# Side-chain swaps in a nanobody against a DUF4178 protein

The nanobody covered a surface of a DUF4178 domain-containing protein from Micromonosporaceae where strands and loops set tryptophans and tyrosines beside acidic residues and an arginine.

Target sequence: MDMLIGCRLAAVTRLAWHWPGDPVDLTTGPVHLVVDDGRGLLFDGRSDWSLTIVPTDPGDEGWRSAYDYGYDGGRWVGRDASGEEPFASVIAGVLSGWNPEHDEVGQLVGGTLHVGDRAVRLGLWEGEVISYAAGRG

Starting nanobody, the first lead: EVQLLESGGGLVQPGGSLRLSCAASGRTFIIRRMAWFRQAPGKERELVSEINASGSTYYADSVKGRFTISRDNSKNTLYLQMNSLKPEDTAVYYCNASSRLGNIYERYWGQGTLVTVSS

The predicted pose of the binder on its target:
Amino acid sequence: MDMLIGCRLAAVTRLAWHWPGDPVDLTTGPVHLVVDDGRGLLFDGRSDWSLTIVPTDPGDEGWRSAYDYGYDGGRWVGRDASGEEPFASVIAGVLSGWNPEHDEVGQLVGGTLHVGDRAVRLGLWEGEVISYAAGRG
Amino acid sequence: EVQLLESGGGLVQPGGSLRLSCAASGRTFIIRRMAWFRQAPGKERELVSEINASGSTYYADSVKGRFTISRDNSKNTLYLQMNSLKPEDTAVYYCNASSRLGNIYERYWGQGTLVTVSS
């Protein structure tokens, strides 16, 4: 996280499950953030419902292979979430901080991403990443 | 539905090795990730290791370099190779599978297999 402080948030991709004929689920799934030099962070859950944050290199799409499976026509789809709340409020802003959130046993379960004077909270619901605006500070 | 059955636990001396197996049956194609957890008496269940659908792995710091998770998709079986075992590794080891189908999120647990590391 700290190595990206000072960079501009350029793009956000969200992975969402999609059934044929249904809308894509906009509320849960892994989040991939990319800054203006192409470096990124992938936010996902572990089996104990702790949060993982994994750096990605510029141009590296290899992280997508973990989601390359499907069932009965449904599958994970990547979606540009840069124009969707809560990320639309922070796109093109400068990453200014990260405040982690830990549960009562010390496991990382979320945090607040500060972008300029705005913030986005990332958390988990049943092991899947959720996001919402944290308001202005 | 997914059923998970662990095996391979037992008594071993410190420094020894064991290989745990977890046979998965049922709707195994819905599994997003599989994992080994362990629970020592009087302690919380803790994540030991995890493998996702692409084969990417995670290990708790306490087992890194000693334990190896792997998966044989042709047999629908998850493995945990445990080397350089310590008394602190004594626990019931549980196989876990997590699934996601749209807005349906489920976790499946095996019954556990006991590992005892004792001189």
């Amino acid at each position: 996280m700290d190595m990206l402080i000072g960079c501009r948030l350029a793009a956000v991709t969200r992975l969402a499950w999609h059934w044929p004929g249904d809308p894509v689920d906009l509320t849960t799934g892994p989040v991939h953030l990319v800054v203006d030099d192409g470096r990124g962070l992938l936010f996902d859950g572990r089996s104990d419902w702790s949060l993982t944050i994994v750096p990605t290199d510029p141009g590296d799409e290899g992280w997508r292979s973990a989601y390359d499976y499907g069932y009965d026509g449904g599958r994970w789809v990547g979606r540009d979430a840069s124009g969707e709340e809560p990320f639309a409020s922070v796109i093109a802003g400068v990453l200014s901080g990260w405040n982690p959130e830990h549960d009562e046993v010390g496991q990382l379960v979320g945090g607040t991403l500060h972008v300029g004077d705005r913030a986005v909270r990332l958390g988990l619901w049943e092991g899947e990443v959720i996001s919402y605006a944290a308001g202005r500070g | 539905e997914v059923q998970l059955l662990e095996s391979g636990g037992g008594l071993v001396q410190p420094g020894g090795s064991l290989r745990l197996s977890c046979a998965a049956s049922g709707r195994t194609f819905i599994i997003r990730r599989m994992a080994w957890f362990r629970q020592a008496p009087g302690k919380e269940r803790e994540l030991v290791s995890e493998i996702n659908a692409s084969g990417s792995t995670y290990y708790a710091d306490s087992v890194k370099g000693r334990f190896t998770i792997s998966r044989d998709n042709s047999k629908n079986t998850l493995y945990l190779q445990m080397n350089s075992l310590k008394p602190e590794d004594t626990a019931v080891y549980y196989c876990n599978a997590s699934s996601r189908l749209g807005n349906i999120y489920e976790r499946y647990w095996g019954q556990g297999t006991l590992v005892t590391v004792s001189s």

All structures and effects were computed, and none was measured experimentally. Numbering is sequential along each chain rather than by an antibody scheme.

## Asn103 to Gly and Glu106 to Val

Relative to the starting design, swapping Asn103 to Gly and Glu106 to Val made the predicted interaction much weaker. Neither CDR3 residue had held a steady contact, so the contacts did not explain why no reliable pose remained.

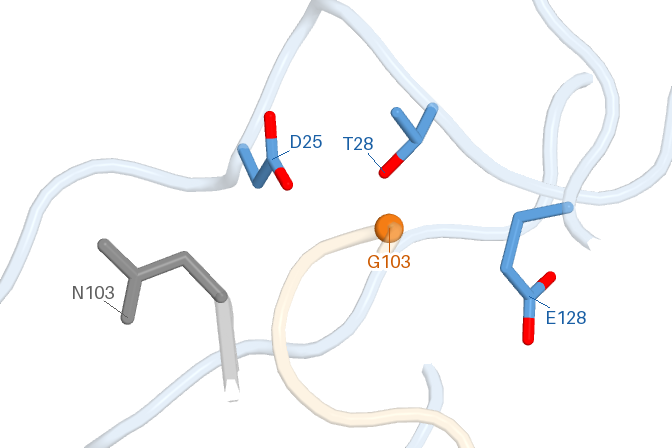
Asn103 to Gly, overlaid on the earlier pose near target Asp25, Thr28 and Glu128, with the old side chain gray, the new orange and the target blue. Here and below, any dashes link polar atoms that lie close in one sampled model; some don't hold up in repeat predictions, and the text doesn't count them.

## Arg27 to Glu and Arg33 to Gln

According to the structural model, Arg27 to Glu with Arg33 to Gln greatly decreased binding. In CDR1, Arg27 had hydrogen-bonded to target Tyr71, while Arg33 grazed target Asp44. The mutant could not be placed confidently, perhaps because losing positive charge suited this acidic surface poorly.

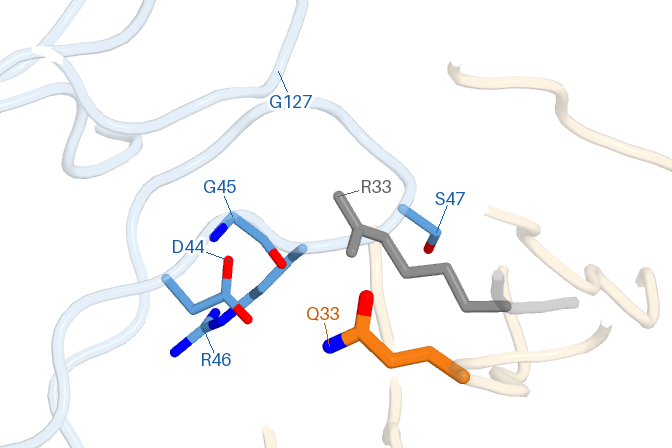
Arg33 to Gln beside target Asp44, Gly45 and Arg46.

## Ser54 to Ala and Ser56 to Ile

The mutant carrying Ser54 to Ala and Ser56 to Ile was expected to bind more avidly, and became the current lead. In CDR2, position 54 exchanged target Ser65 for Trp63 while keeping Ala66, and the previously unengaged position 56 also reached Trp63. Nonpolar side chains probably suited the indole ring better than hydroxyls. Binder Arg33 also gained a salt bridge to target Asp44.

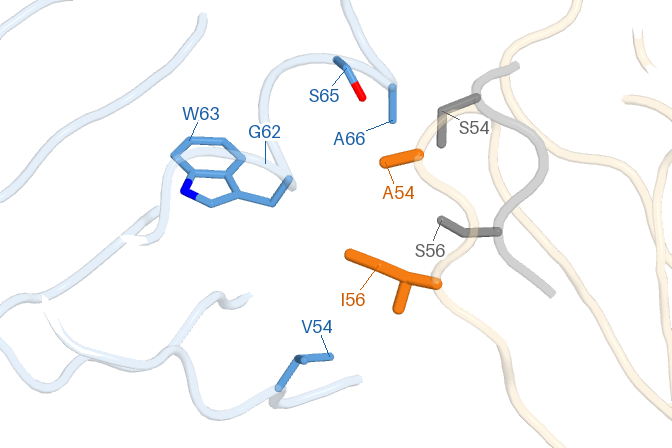
Ser54 to Ala and Ser56 to Ile near target Trp63, Ser65 and Ala66.

## Glu50 to Asn and Leu101 to Val

Against the current lead, Glu50 to Asn with Leu101 to Val made the computed interaction far weaker. Glu50 in CDR2 had lain against target Arg46 and hydrogen-bonded to Ser47, while Leu101 in CDR3 met target Trp17, Trp19, Tyr69 and Tyr71. No dependable pose emerged, and neither swap could be singled out.

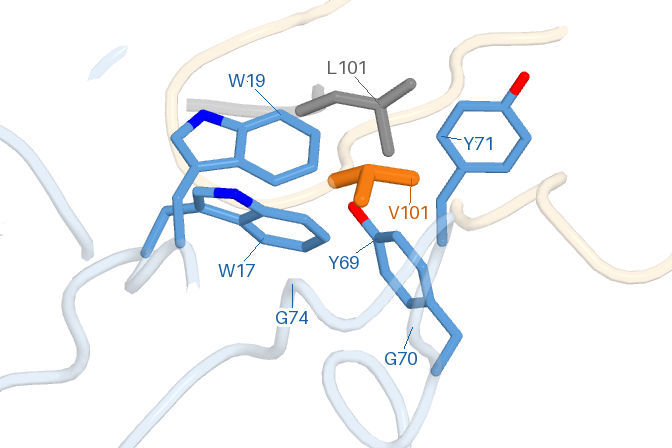
Leu101 to Val, overlaid on the earlier pose among target Trp17, Trp19, Tyr69 and Tyr71.

## Arg27 to Lys

In the model, Arg27 to Lys sharply decreased binding. Arg27 had rested against target Tyr71, and lysine kept its charge without the flat guanidinium group. That contact alone hardly explained why the whole pose became uncertain.

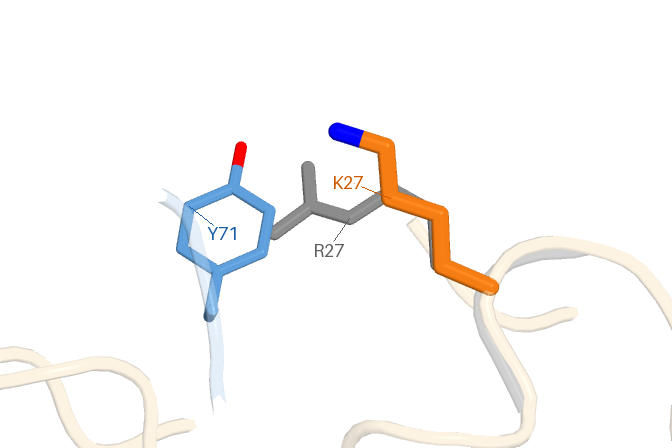
Arg27 to Lys, overlaid on the earlier pose beside target Tyr71.

## Arg27 to His and Glu50 to Asp

The mutant combining Arg27 to His and Glu50 to Asp was predicted to bind far less avidly than the current lead. It found no convincing pose. Histidine altered a partner of target Tyr71, and the shorter aspartate may have lacked the reach to bond with target Ser47.

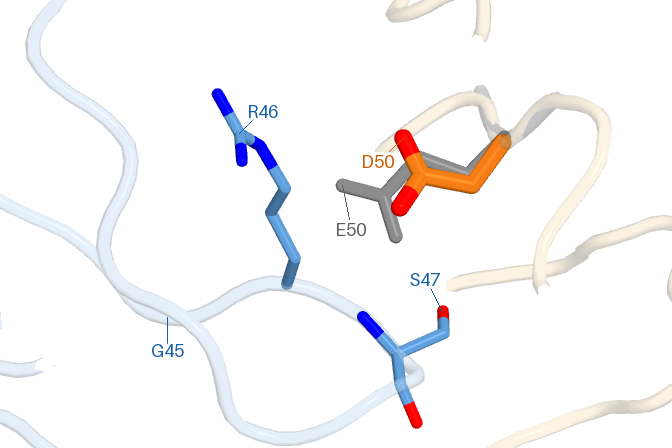
Glu50 to Asp, overlaid on the earlier pose near target Arg46 and Ser47.

## Arg27 to Leu and Tyr105 to Arg

Relative to the current lead, Arg27 to Leu with Tyr105 to Arg made the predicted interaction stronger, and both swaps were kept. Position 27 lost steady contact with target Tyr71, while position 105 in CDR3 shifted from target Glu126 to Trp125 and Glu128. A cation plausibly suited this acidic, aromatic patch, although neither swap was tested alone.

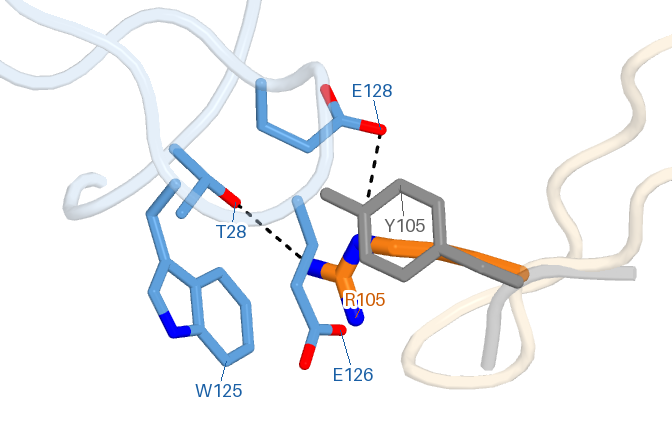
Tyr105 to Arg near target Trp125, Glu126 and Glu128.

## Arg33 to Gln and Tyr58 to Phe

According to the model, Arg33 to Gln with Tyr58 to Phe greatly reduced binding. Gln33 kept the hydrogen bond to the backbone of target Gly45 but lost the Asp44 salt bridge. Phe58 still lay against target Arg46, making the missing charge the likelier cause.

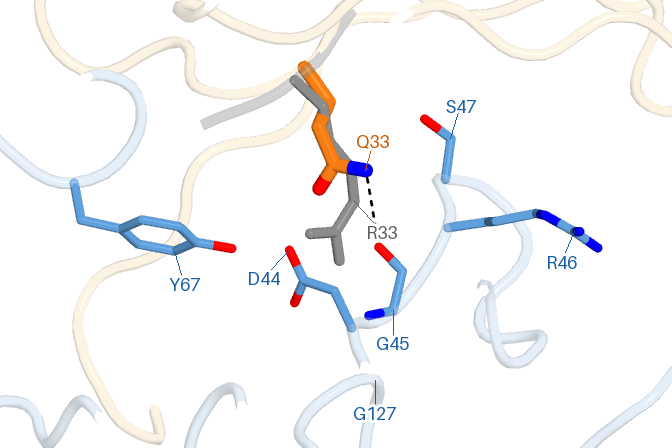
Arg33 to Gln facing target Asp44, Gly45 and Arg46.

## Asn103 to Gly

The Asn103 to Gly mutant was expected to bind much less avidly than the current lead. Asn103 had only brushed target Asp25, yet no reliable pose survived. Glycine may have loosened CDR3, an effect the contacts could not show.

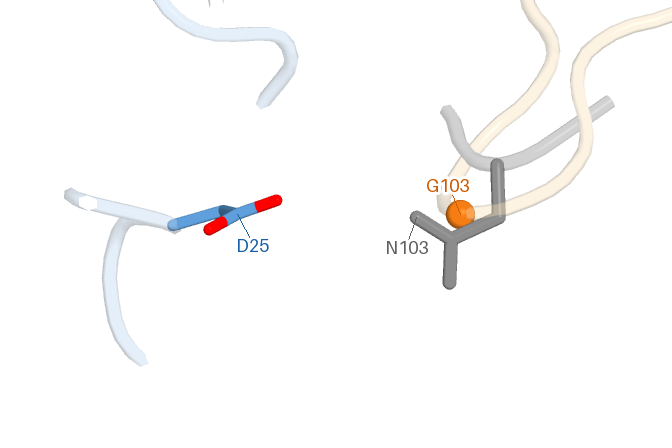
Asn103 to Gly near target Asp25.

## Ile56 to Met and Ser98 to Leu

Compared with the current lead, Ile56 to Met with Ser98 to Leu made the modelled interaction far weaker. Ile56 had nestled against target Val54 and Trp63, while Ser98 in CDR3 skimmed target Ser47. Either methionine's flexibility or leucine's bulk might explain why the pose became doubtful.

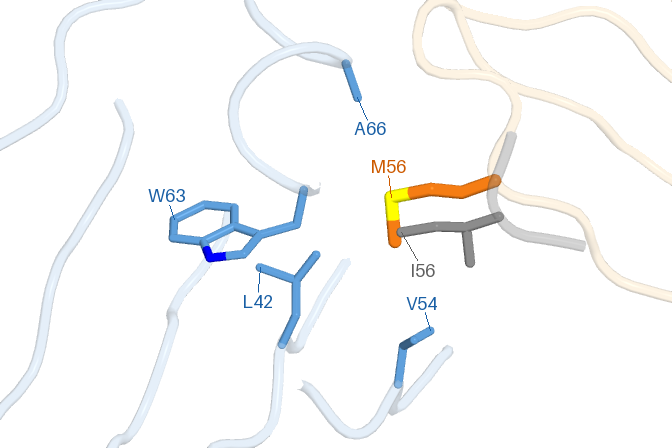
Ile56 to Met near target Leu42, Val54 and Trp63.

## Leu101 to Val

In the structural model, Leu101 to Val increased binding, and the swap was carried forward. Valine kept target Trp17 and Tyr71 and traded Tyr69 for Trp19, while binder Ile30 gained contact with Tyr71. The compact side chain apparently fitted this aromatic cluster better, which cast suspicion on Glu50 to Asn in the earlier pairing.

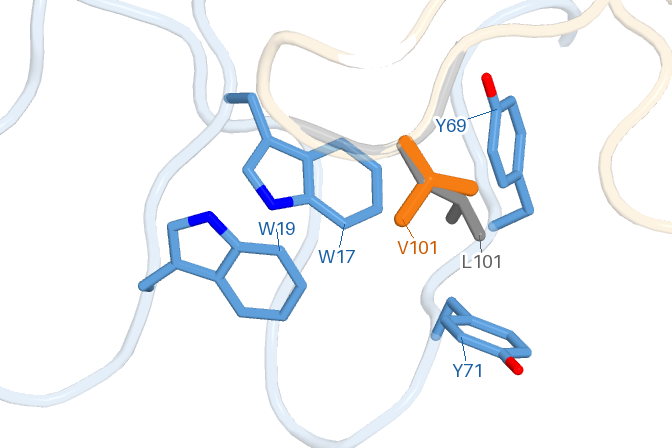
Leu101 to Val among target Trp17, Trp19, Tyr69 and Tyr71.

## Ala54 to Asn and Tyr58 to Leu

The mutant with Ala54 to Asn and Tyr58 to Leu was predicted to bind far less avidly than the current lead. Position 54 gave up target Trp63 and Ala66 for a hydrogen bond to the Ser65 backbone, while Leu58 still touched target Arg46. Either the lost nonpolar packing or the missing aromatic ring could have been responsible.

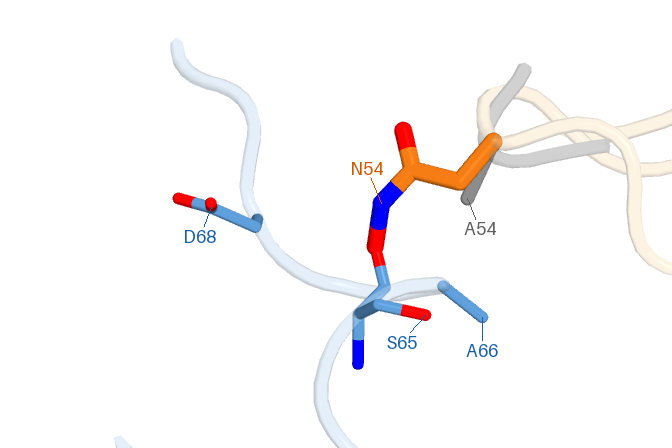
Ala54 to Asn near target Ser65 and Ala66, with the old binder overlaid on the new pose.

## Glu50 to Tyr

Relative to the current lead, Glu50 to Tyr made the computed interaction much weaker. No trustworthy pose was found, probably because the bulky ring could not reproduce glutamate's hydrogen bonds to the side chain and backbone of target Ser47.

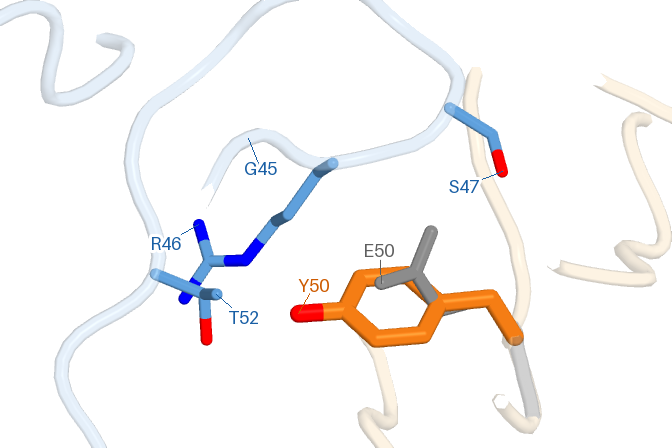
Glu50 to Tyr, overlaid on the earlier pose near target Arg46 and Ser47.

## Arg33 to Glu

According to the model, Arg33 to Glu greatly decreased binding. The salt bridge to target Asp44 and the hydrogen bond to Gly45 vanished, and binder Phe37 left target Ser47 and Asp48. New salt bridges elsewhere apparently could not offset placing like charges together.

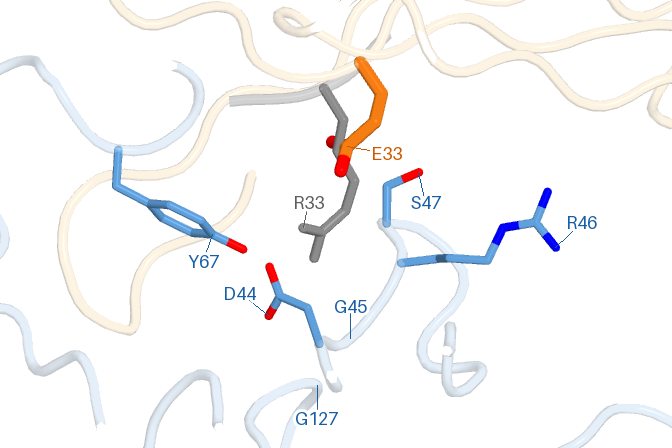
Arg33 to Glu near target Asp44, Gly45 and Ser47.

## Phe29 to Arg and Arg107 to Ile

The mutant bearing Phe29 to Arg and Arg107 to Ile was expected to bind much less avidly than the current lead. Position 29 in CDR1 still met target Tyr71, and position 107 in CDR3 still met target Trp49. Isoleucine lost arginine's hydrogen bond to the backbone of target Ser47, a possible but unisolated cause.

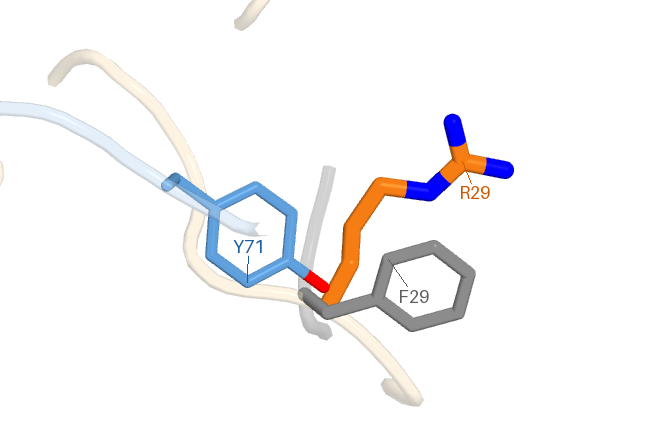
Phe29 to Arg beside target Tyr71, with the old binder overlaid on the new pose.

## Glu50 to Ile and Arg107 to Lys

Against the current lead, Glu50 to Ile with Arg107 to Lys made the predicted interaction far weaker. Both original residues had hydrogen-bonded to target Ser47. Isoleucine's side chain cannot do so, which may explain the absence of a credible pose.

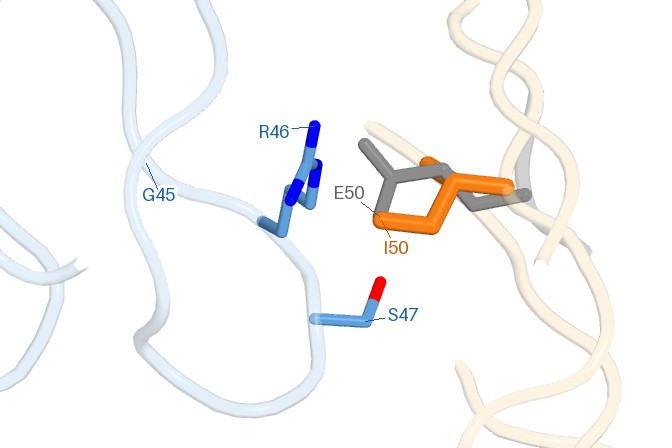
Glu50 to Ile, overlaid on the earlier pose near target Arg46 and Ser47.

## What the target wants from a binder

The best design combined Arg27 to Leu, Ser54 to Ala, Ser56 to Ile, Leu101 to Val and Tyr105 to Arg. Its interface was confidently modelled, and its predicted binding far exceeded that of the start.

Final sequence: EVQLLESGGGLVQPGGSLRLSCAASGLTFIIRRMAWFRQAPGKERELVSEINAAGITYYADSVKGRFTISRDNSKNTLYLQMNSLKPEDTAVYYCNASSRVGNIRERYWGQGTLVTVSS

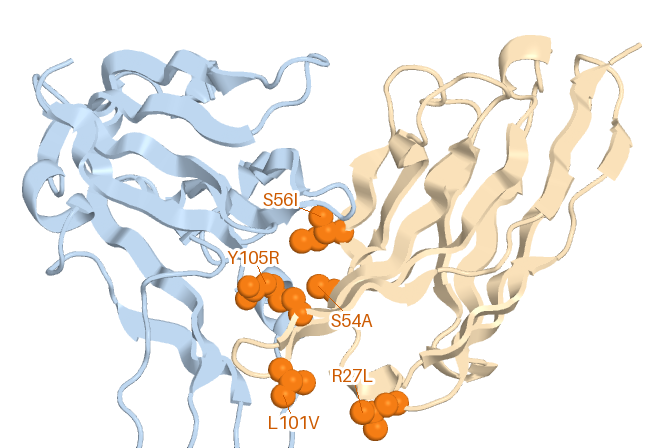
The final complex, with the target pale blue, the binder pale orange and the changed side chains as orange spheres.

The predictions favored a polar core, with binder Arg33 paired to target Asp44 and binder Glu50 and Arg107 bonded to target Ser47. Around it they favored nonpolar side chains: Ala54 and Ile56 against target Trp63, and Val101 among target Trp17, Trp19 and Tyr71. Binder Arg105, which ultimately formed a salt bridge with target Glu126, was favored together with Leu27, which ended against target Tyr71.

The predictions disfavored every mutant that replaced binder Arg33, Glu50, Tyr58 or Arg107, although the last two were changed only alongside other swaps. They also argued against lysine at binder position 27 and glycine at 103, suggesting that even lightly engaged residues can matter.